The target is a response regulatory domain-containing protein: MPNKSLRILIADSDNDQALKIERALNQAGYFRVAPLRGNDALKGLRDAKAGVFDLLLISQKMAGGAGVDPAHYHRENAQFCHIRIYQDADALIAHLVAIMKNIDPPERI

The starting binder is a nanobody (VHH): QLQLVESGGGLVQAGGSMRLSCAASRNFKIEIWGWHRQAPGKQRELVAKIFEERIYYADSVKGRFTISRDNTKNTVYLQMNSLKVEDTAVYYCAADQGTEEDTYWGQGTQVTVSS

The predicted pose of the binder on its target:
Amino acid sequence: MPNKSLRILIADSDNDQALKIERALNQAGYFRVAPLRGNDALKGLRDAKAGVFDLLLISQKMAGGAGVDPAHYHRENAQFCHIRIYQDADALIAHLVAIMKNIDPPERI
Amino acid sequence: QLQLVESGGGLVQAGGSMRLSCAASRNFKIEIWGWHRQAPGKQRELVAKIFEERIYYADSVKGRFTISRDNTKNTVYLQMNSLKVEDTAVYYCAADQGTEEDTYWGQGTQVTVSS
């Protein structure tokens, strides 16, 4: 059962990619999903409290390119509980169920 | 405290129309509005969402339901046309301020579509 309270942000300079991911998350039942409008919006969140956002989905380009170390990027962005860096929105969406299962595990019965 | 007042709902024959409304306290700026529904024995599902100029509809309602907002009244609407028995559910409005606070939910409004 999707946790409707999870706050999910999408950072992608390609608006069409960001909207595709947003739609896929909405179809999976997630409500609090917001694409960020470029680097200035992302930078504006740097001083937010640690862990205040549940998930950041960020394009590799916006995260700093192909040389970005994901663990280092996460340490520098502690306002996000989880971060996933992706190259291609379609590939991310193909794995979205597995990603969200890890972040939002189903309730035990 | 942010309060949501839902109105509309009730009994309607299949093929009919109905409009739901949800108003938030005027002191509060709502970033994301949503309508969810919960049918008997099913999980609550996102039906429609409006955020800035972007609108999402669940596939089951696309083309039949329209979400809209009136910022001057701090109100969201759900216009439901061509209603089906499968649309029978409790409908909940949801409001998110874009802050650290949790999502606010309405009390729920029963919509019943008879054949």
């Amino acid at each position: 059962m999707p946790n409707k309270s999870l706050r999910i942000l999408i950072a992608d300079s390609d608006n069409d990619q960001a909207l595709k991911i947003e739609r896929a998350l909405n179809q999976a039942g997630y409500f609090r999903v917001a694409p960020l409008r470029g680097n200035d919006a992302l930078k504006g969140l740097r001083d937010a409290k640690a862990g205040v956002f549940d998930l950041l989905l960020i394009s590799q380009k916006m995260a700093g390119g192909a040389g970005v170390d994901p663990a280092h990027y996460h340490r520098e962005n502690a306002q996000f509980c989880h971060i996933r860096i992706y190259q291609d929105a379609d590939a991310l969406i193909a794995h979205l169920v597995a990603i969200m299962k890890n972040i939002d595990p189903p309730e035990r019965i | 405290q942010l309060q949501l007042v839902e109105s509309g709902g009730g009994l309607v024959q299949a093929g009919g129309s109905m409009r739901l409304s949800c108003a938030a306290s005027r002191n509060f700026k709502i970033e994301i509005w949503g309508w969810h529904r919960q049918a008997p024995g099913k999980q609550r599902e996102l039906v429609a969402k409006i955020f800035e100029e972007r609108i999402y509809y669940a596939d089951s309602v696309k083309g039949r339901f329209t979400i809209s907002r009136d910022n001057t009244k701090n109100t969201v609407y759900l216009q439901m046309n061509s209603l089906k028995v499968e649309d029978t559910a409790v409908y909940y409005c949801a409001a998110d301020q874009g802050t650290e606070e949790d999502t606010y939910w309405g009390q729920g409004t029963q919509v019943t579509v008879s054949s």

The site centers on the target's Phe31, which is surrounded by binder Ile32, His36, Leu46, Lys49, Ala94 and Thr103. Nearby, target Glu22 and Arg37 form salt bridges with CDR2, and target Arg32 with CDR3. Numbering is sequential along each chain, not an antibody scheme. All structures and effects on binding here are computed, so treat them as plausible guesses rather than measurements.

## Candidate 1

Changing binder arginine 54 to aspartate and aspartate 96 to methionine is predicted to diminish binding sharply. The original residues pair with target Glu22 and Arg32, respectively, and the variant has no reliable pose. Lost charge complementarity is a likely cause, though either substitution could be responsible.

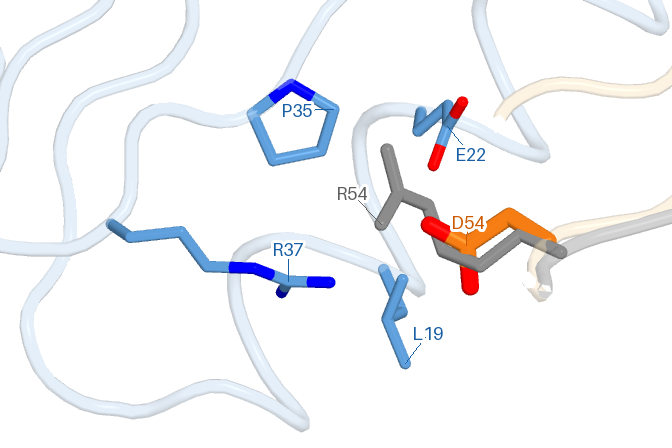
Arginine 54 to aspartate, overlaid on the earlier pose near target Leu19, Glu22, Pro35 and Arg37 (old side chain gray, new orange, target blue). The close-ups each come from a single predicted structure, whose polar contacts are dashed; the text counts only contacts that most of the models share.

## Candidate 2

Threonine 103 to aspartate is strongly disfavored by the calculation. Threonine rests against target Phe31, whereas the variant cannot be placed confidently. Another charge may be hard to accommodate alongside binder Asp96, Glu100, Glu101 and Asp102.

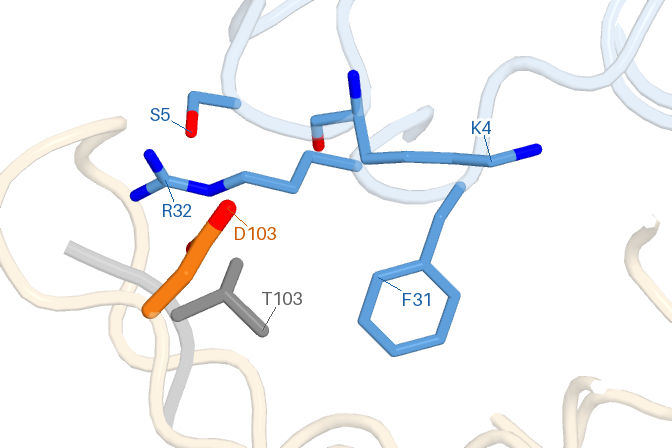
Threonine 103 to aspartate, overlaid near target Lys4, Ser5, Phe31 and Arg32.

## Candidate 3

The substitutions glycine 34 to isoleucine and alanine 94 to methionine are predicted to diminish binding greatly. Both small residues border target Phe31, so larger ones plausibly crowd its ring, but no dependable pose confirms this.

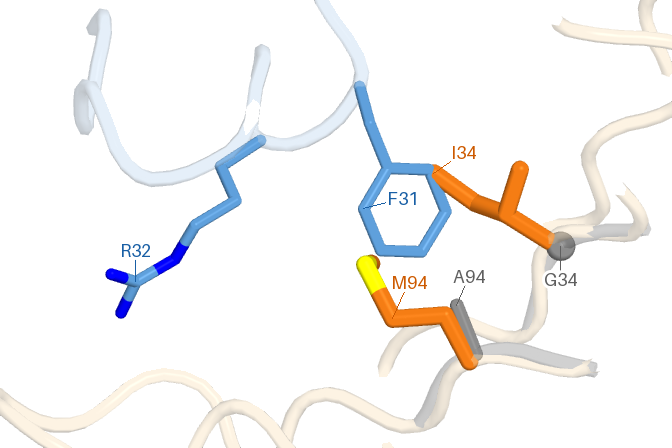
Glycine 34 to isoleucine and alanine 94 to methionine, overlaid near target Phe31 and Arg32.

## Candidate 4

With glycine 34 to arginine and threonine 103 to glutamate, the design is heavily disfavored by the calculation. Its docking is uncertain, perhaps because two long, charged side chains replace neutral neighbors of the target's hydrophobic Phe31.

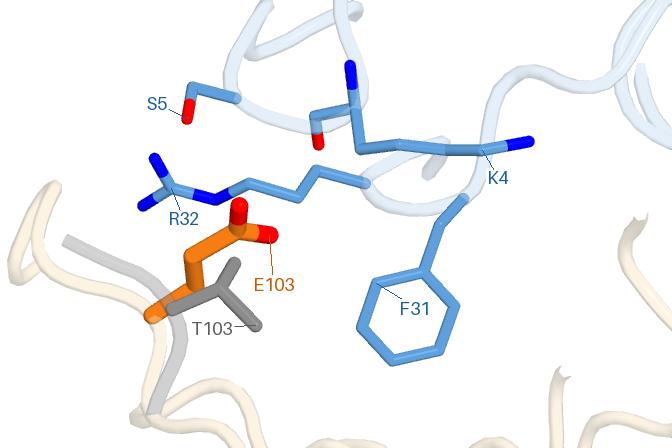
Threonine 103 to glutamate, overlaid near target Phe31 and Arg32.

## Candidate 5

Glutamate 52 to aspartate is predicted to diminish binding severely. Glutamate forms a salt bridge with target Arg37. Aspartate keeps the charge but is one carbon shorter and may not reach, although the modelled complex is too uncertain to tell.

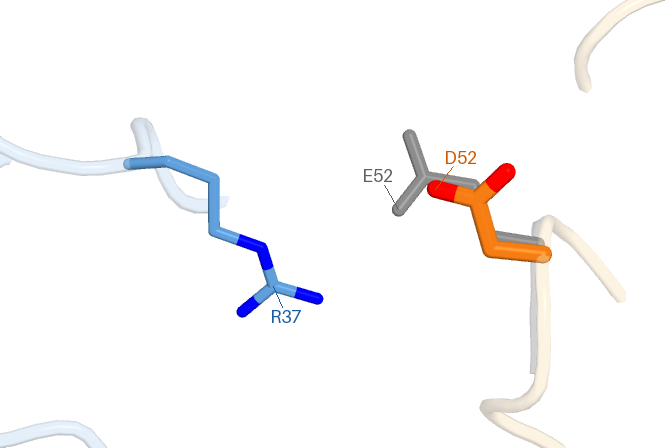
Glutamate 52 to aspartate, overlaid near target Arg37.

## Candidate 6

Combining tyrosine 56 to phenylalanine with aspartate 96 to alanine is strongly disfavored by the calculation. The ring lying against target Asn26 and Gln27 loses its hydroxyl, and an acid paired with target Arg32 disappears. Either loss could explain why no clear pose emerges.

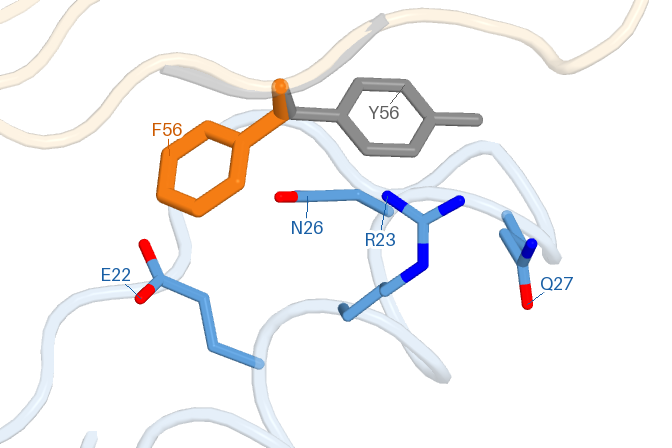
Tyrosine 56 to phenylalanine, overlaid near target Asn26 and Gln27.

## Candidate 7

Tyrosine 56 to aspartate is predicted to diminish binding steeply. The variant docks unreliably, possibly because a short acid cannot cover the target helix at Asn26 and Gln27 as a broad ring does.

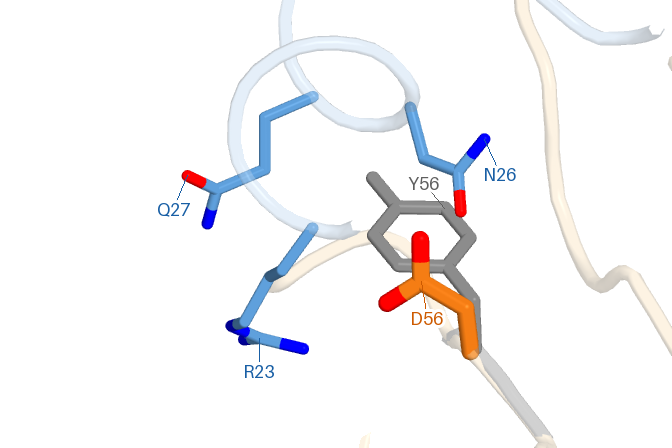
Tyrosine 56 to aspartate, overlaid near target Arg23, Asn26 and Gln27.

## Candidate 8

Tyrosine 56 to glycine comes with tyrosine 57 to phenylalanine, and the calculation strongly disfavors the pair. Binder Tyr57 only grazes target Arg23, so losing the Tyr56 ring is the likelier cause, though there is no trustworthy pose to check. The starting design is still the running best.

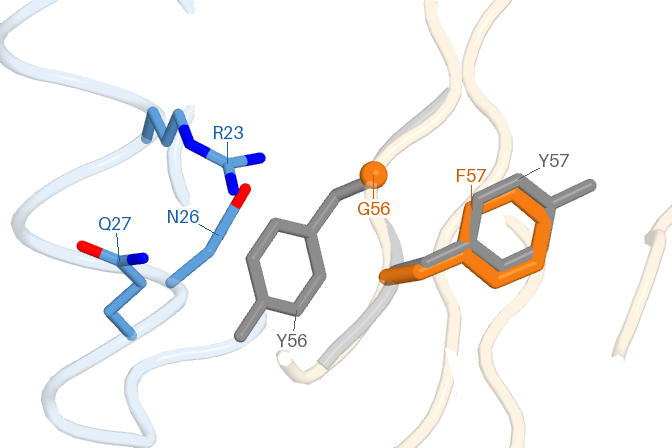
Tyrosine 56 to glycine and tyrosine 57 to phenylalanine, overlaid near target Arg23, Asn26 and Gln27.

## Candidate 9

Glycine 98 to isoleucine is predicted to boost binding. Glycine hardly meets target Arg7, whereas isoleucine makes a backbone hydrogen bond to it, replacing one from binder Thr99, and packs against target Ala34. Binder Glu100 also gains a backbone hydrogen bond to target Arg32. The branched side chain probably adds buried surface and steadies CDR3. This becomes the running best.

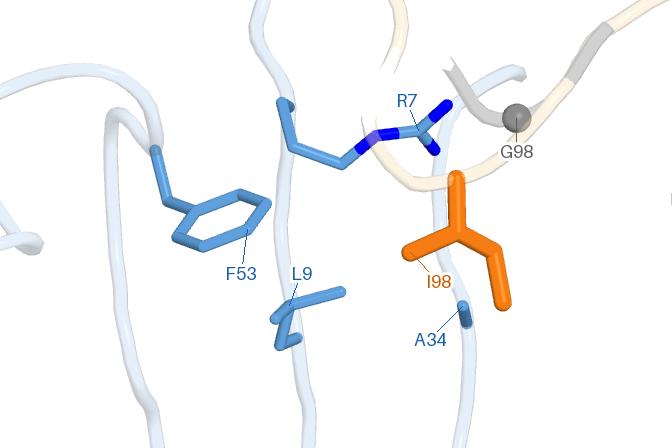
Glycine 98 to isoleucine, with target Arg7, Leu9, Ala34 and Phe53.

## Candidate 10

Glutamate 101 to glycine plus threonine 103 to aspartate is favored by the calculation. Gly101 keeps the backbone hydrogen bond to target Arg32 and adds one to Arg7. Where threonine touched target Phe31 and hydrogen-bonded to Arg32, aspartate forms a salt bridge with Arg32 and a hydrogen bond to Ser5. Binder Glu53 loses its bridge to target Arg37.

The same aspartate is disfavored in candidate 2, so context matters. Removing a nearby acid, loosening the backbone or having Ile98 present may let it fit. Both substitutions carry forward.

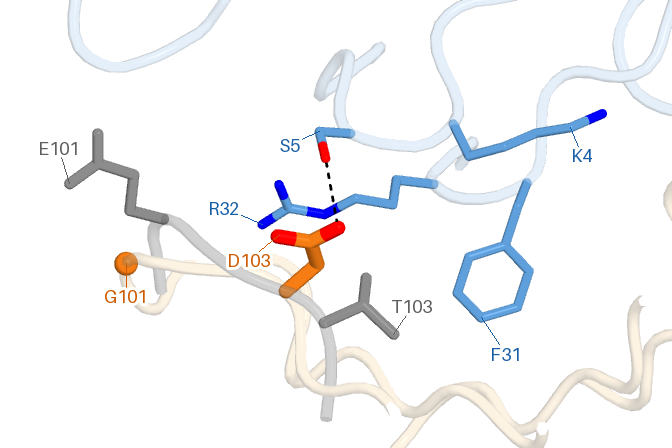
Glutamate 101 to glycine and threonine 103 to aspartate, with target Ser5, Phe31 and Arg32.

## Candidate 11

Switching aspartate 96 to tyrosine is predicted to diminish binding sharply. In the running best, this aspartate forms salt bridges with target Arg7 and Arg32. Tyrosine touches both, along with Phe31, but cannot balance their charge, and hydrogen bonds from binder Ile98 and Asp103 vanish too. Packing seems a poor replacement for an acid here.

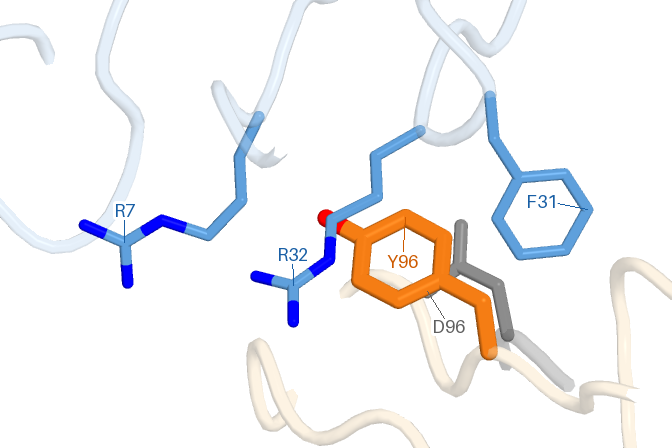
Aspartate 96 to tyrosine, with target Arg7, Phe31 and Arg32.

## Candidate 12

Lysine 49 to phenylalanine is heavily disfavored by the calculation. Lysine pairs with target Glu22 and hydrogen-bonds to the target backbone at Phe31 and Val33. Phenylalanine can do neither, which probably explains the lack of a settled pose.

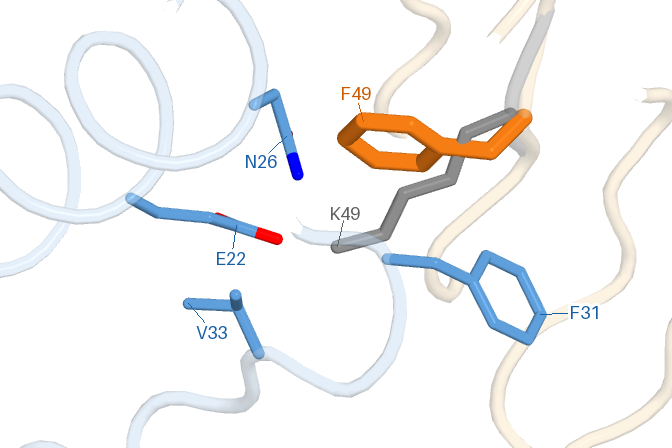
Lysine 49 to phenylalanine, overlaid near target Glu22, Asn26, Phe31 and Val33.

## Candidate 13

Phenylalanine 51 to arginine is predicted to boost binding greatly. Arginine preserves the packing against target Ala34 and Pro35 and adds a salt bridge to Glu22, which binder Arg54 gives up. Its long chain and charged tip appear to suit a nonpolar patch beside an acid. Binder Thr99 also gains contact with target Phe53, and Arg51 joins the running best.

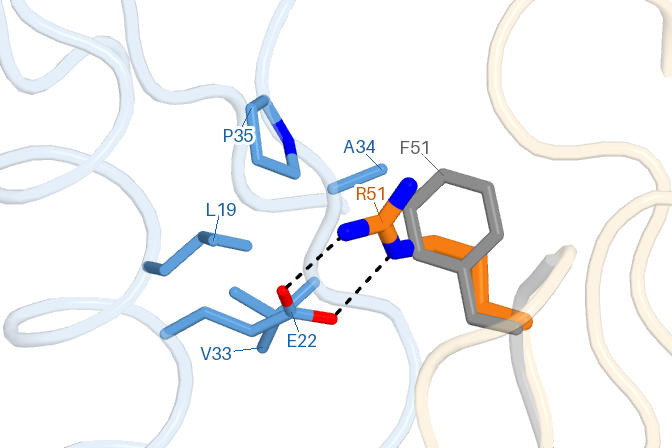
Phenylalanine 51 to arginine, with target Glu22, Ala34 and Pro35.

## Candidate 14

Changing isoleucine 32 to aspartate is strongly disfavored by the calculation. Isoleucine lies against target Phe31, while the variant has no convincing placement. Burying a carboxylate beside that ring is presumably costly.

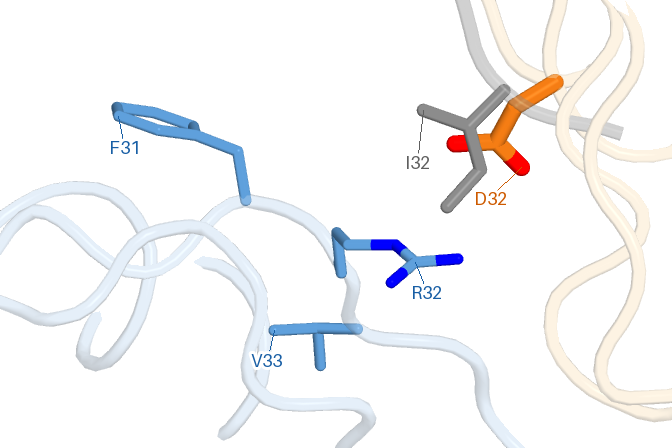
Isoleucine 32 to aspartate, with target Phe31, Arg32 and Val33.

## Candidate 15

Arginine 51 to lysine is predicted to diminish binding severely. The charge stays, yet the pose becomes uncertain. Arginine's greater reach and flat guanidinium group may be needed to engage target Glu22 while covering Ala34 and Pro35.

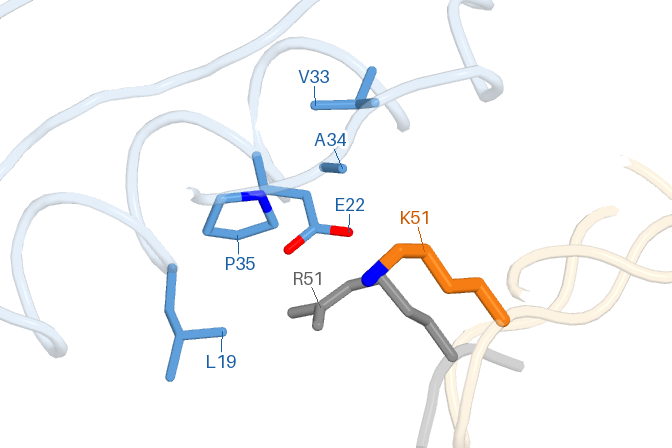
Arginine 51 to lysine, overlaid near target Glu22, Ala34 and Pro35.

## Candidate 16

Together, glycine 34 to phenylalanine and aspartate 96 to tryptophan are heavily disfavored by the calculation. Phenylalanine reaches target Phe31 and Arg32, and tryptophan meets target Arg7, Arg32 and Val33. However, the Asp96 salt bridge is gone and the binder shifts, pulling its Ile32 and His36 off target Phe31. The bulk seems to displace more useful contacts.

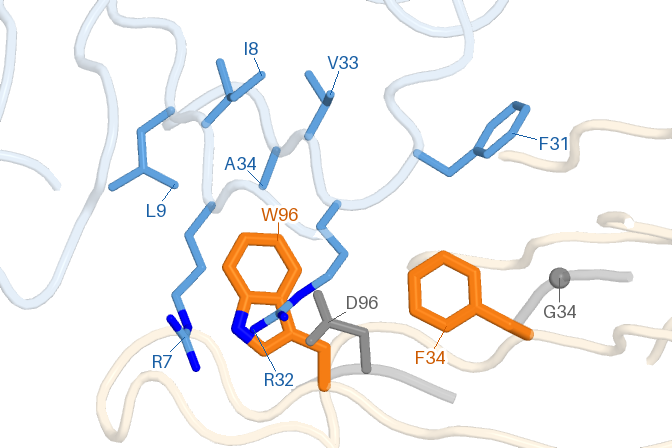
Glycine 34 to phenylalanine and aspartate 96 to tryptophan, with target Arg7, Phe31, Arg32 and Val33.

## Candidate 17

Isoleucine 98 to phenylalanine with threonine 99 to serine leaves predicted binding about the same. The ring keeps the backbone hydrogen bond to target Arg7 and spreads over more of the target, including Leu9, Val33 and Phe53. Serine, though, gives up threonine's packing against target Leu9, Leu45 and Phe53. Gains and losses may cancel, and neither substitution is kept.

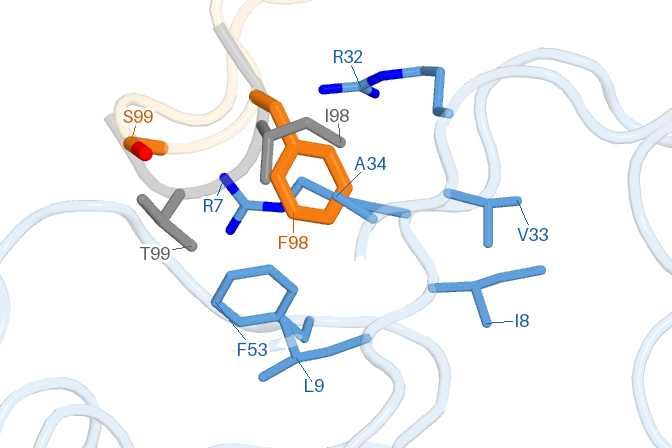
Isoleucine 98 to phenylalanine and threonine 99 to serine, with target Arg7, Leu9, Ala34 and Phe53.

## Candidate 18

Arginine 51 to proline plus threonine 99 to alanine is predicted to diminish binding sharply. Proline cannot pair with target Glu22 and may distort CDR2, while alanine offers less surface to target Leu9, Leu45 and Phe53. No reliable pose results, and the two effects cannot be separated.

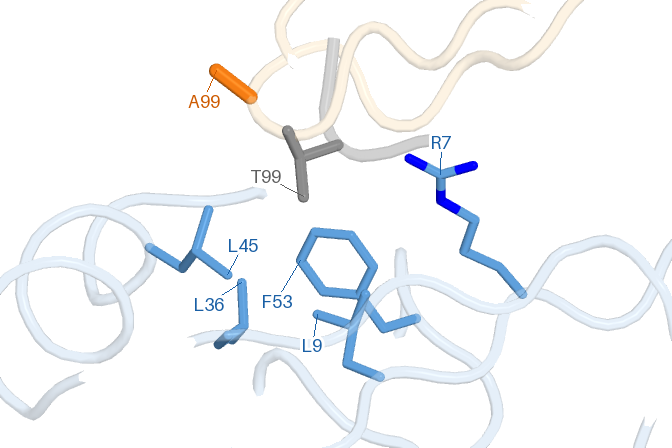
Threonine 99 to alanine, overlaid near target Leu9, Leu45 and Phe53.

## What the predictions favor

The overall best is candidate 13, which carries Arg51, Ile98, Gly101 and Asp103 and is predicted to bind far better than the start: QLQLVESGGGLVQAGGSMRLSCAASRNFKIEIWGWHRQAPGKQRELVAKIREERIYYADSVKGRFTISRDNTKNTVYLQMNSLKVEDTAVYYCAADQITEGDDYWGQGTQVTVSS

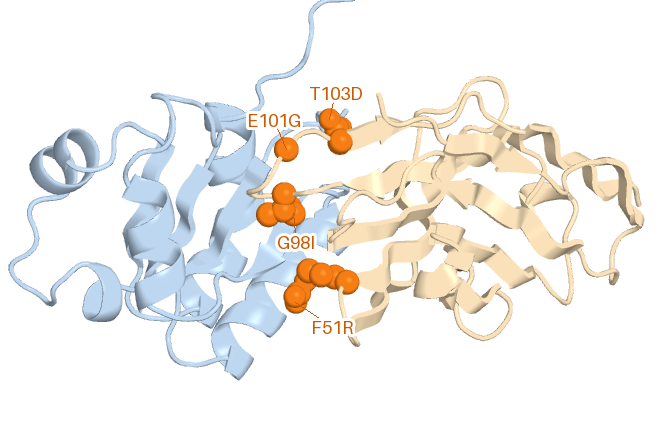
The final complex, with the target pale blue, the binder pale orange and the substituted side chains as orange spheres.

The predictions favor a snug pocket for target Phe31, with hydrophobic Ile32 and Leu46 and small residues at binder positions 34 and 94. Around it they favor matched charges: binder Lys49 and Arg51 for target Glu22, Glu52 for target Arg37, and Asp96 and Asp103 for target Arg32. Asp103 is favored only in designs that also have Ile98 and Gly101. At the edges, the preferred binder lays Tyr56 on the target helix and packs positions 98 and 99 against the target's strands.

By the same calculations, avoid adding bulk or charge inside the pocket, trading salt bridges for aromatic packing, and assuming that a side chain of equal charge will serve at binder position 51 or 52.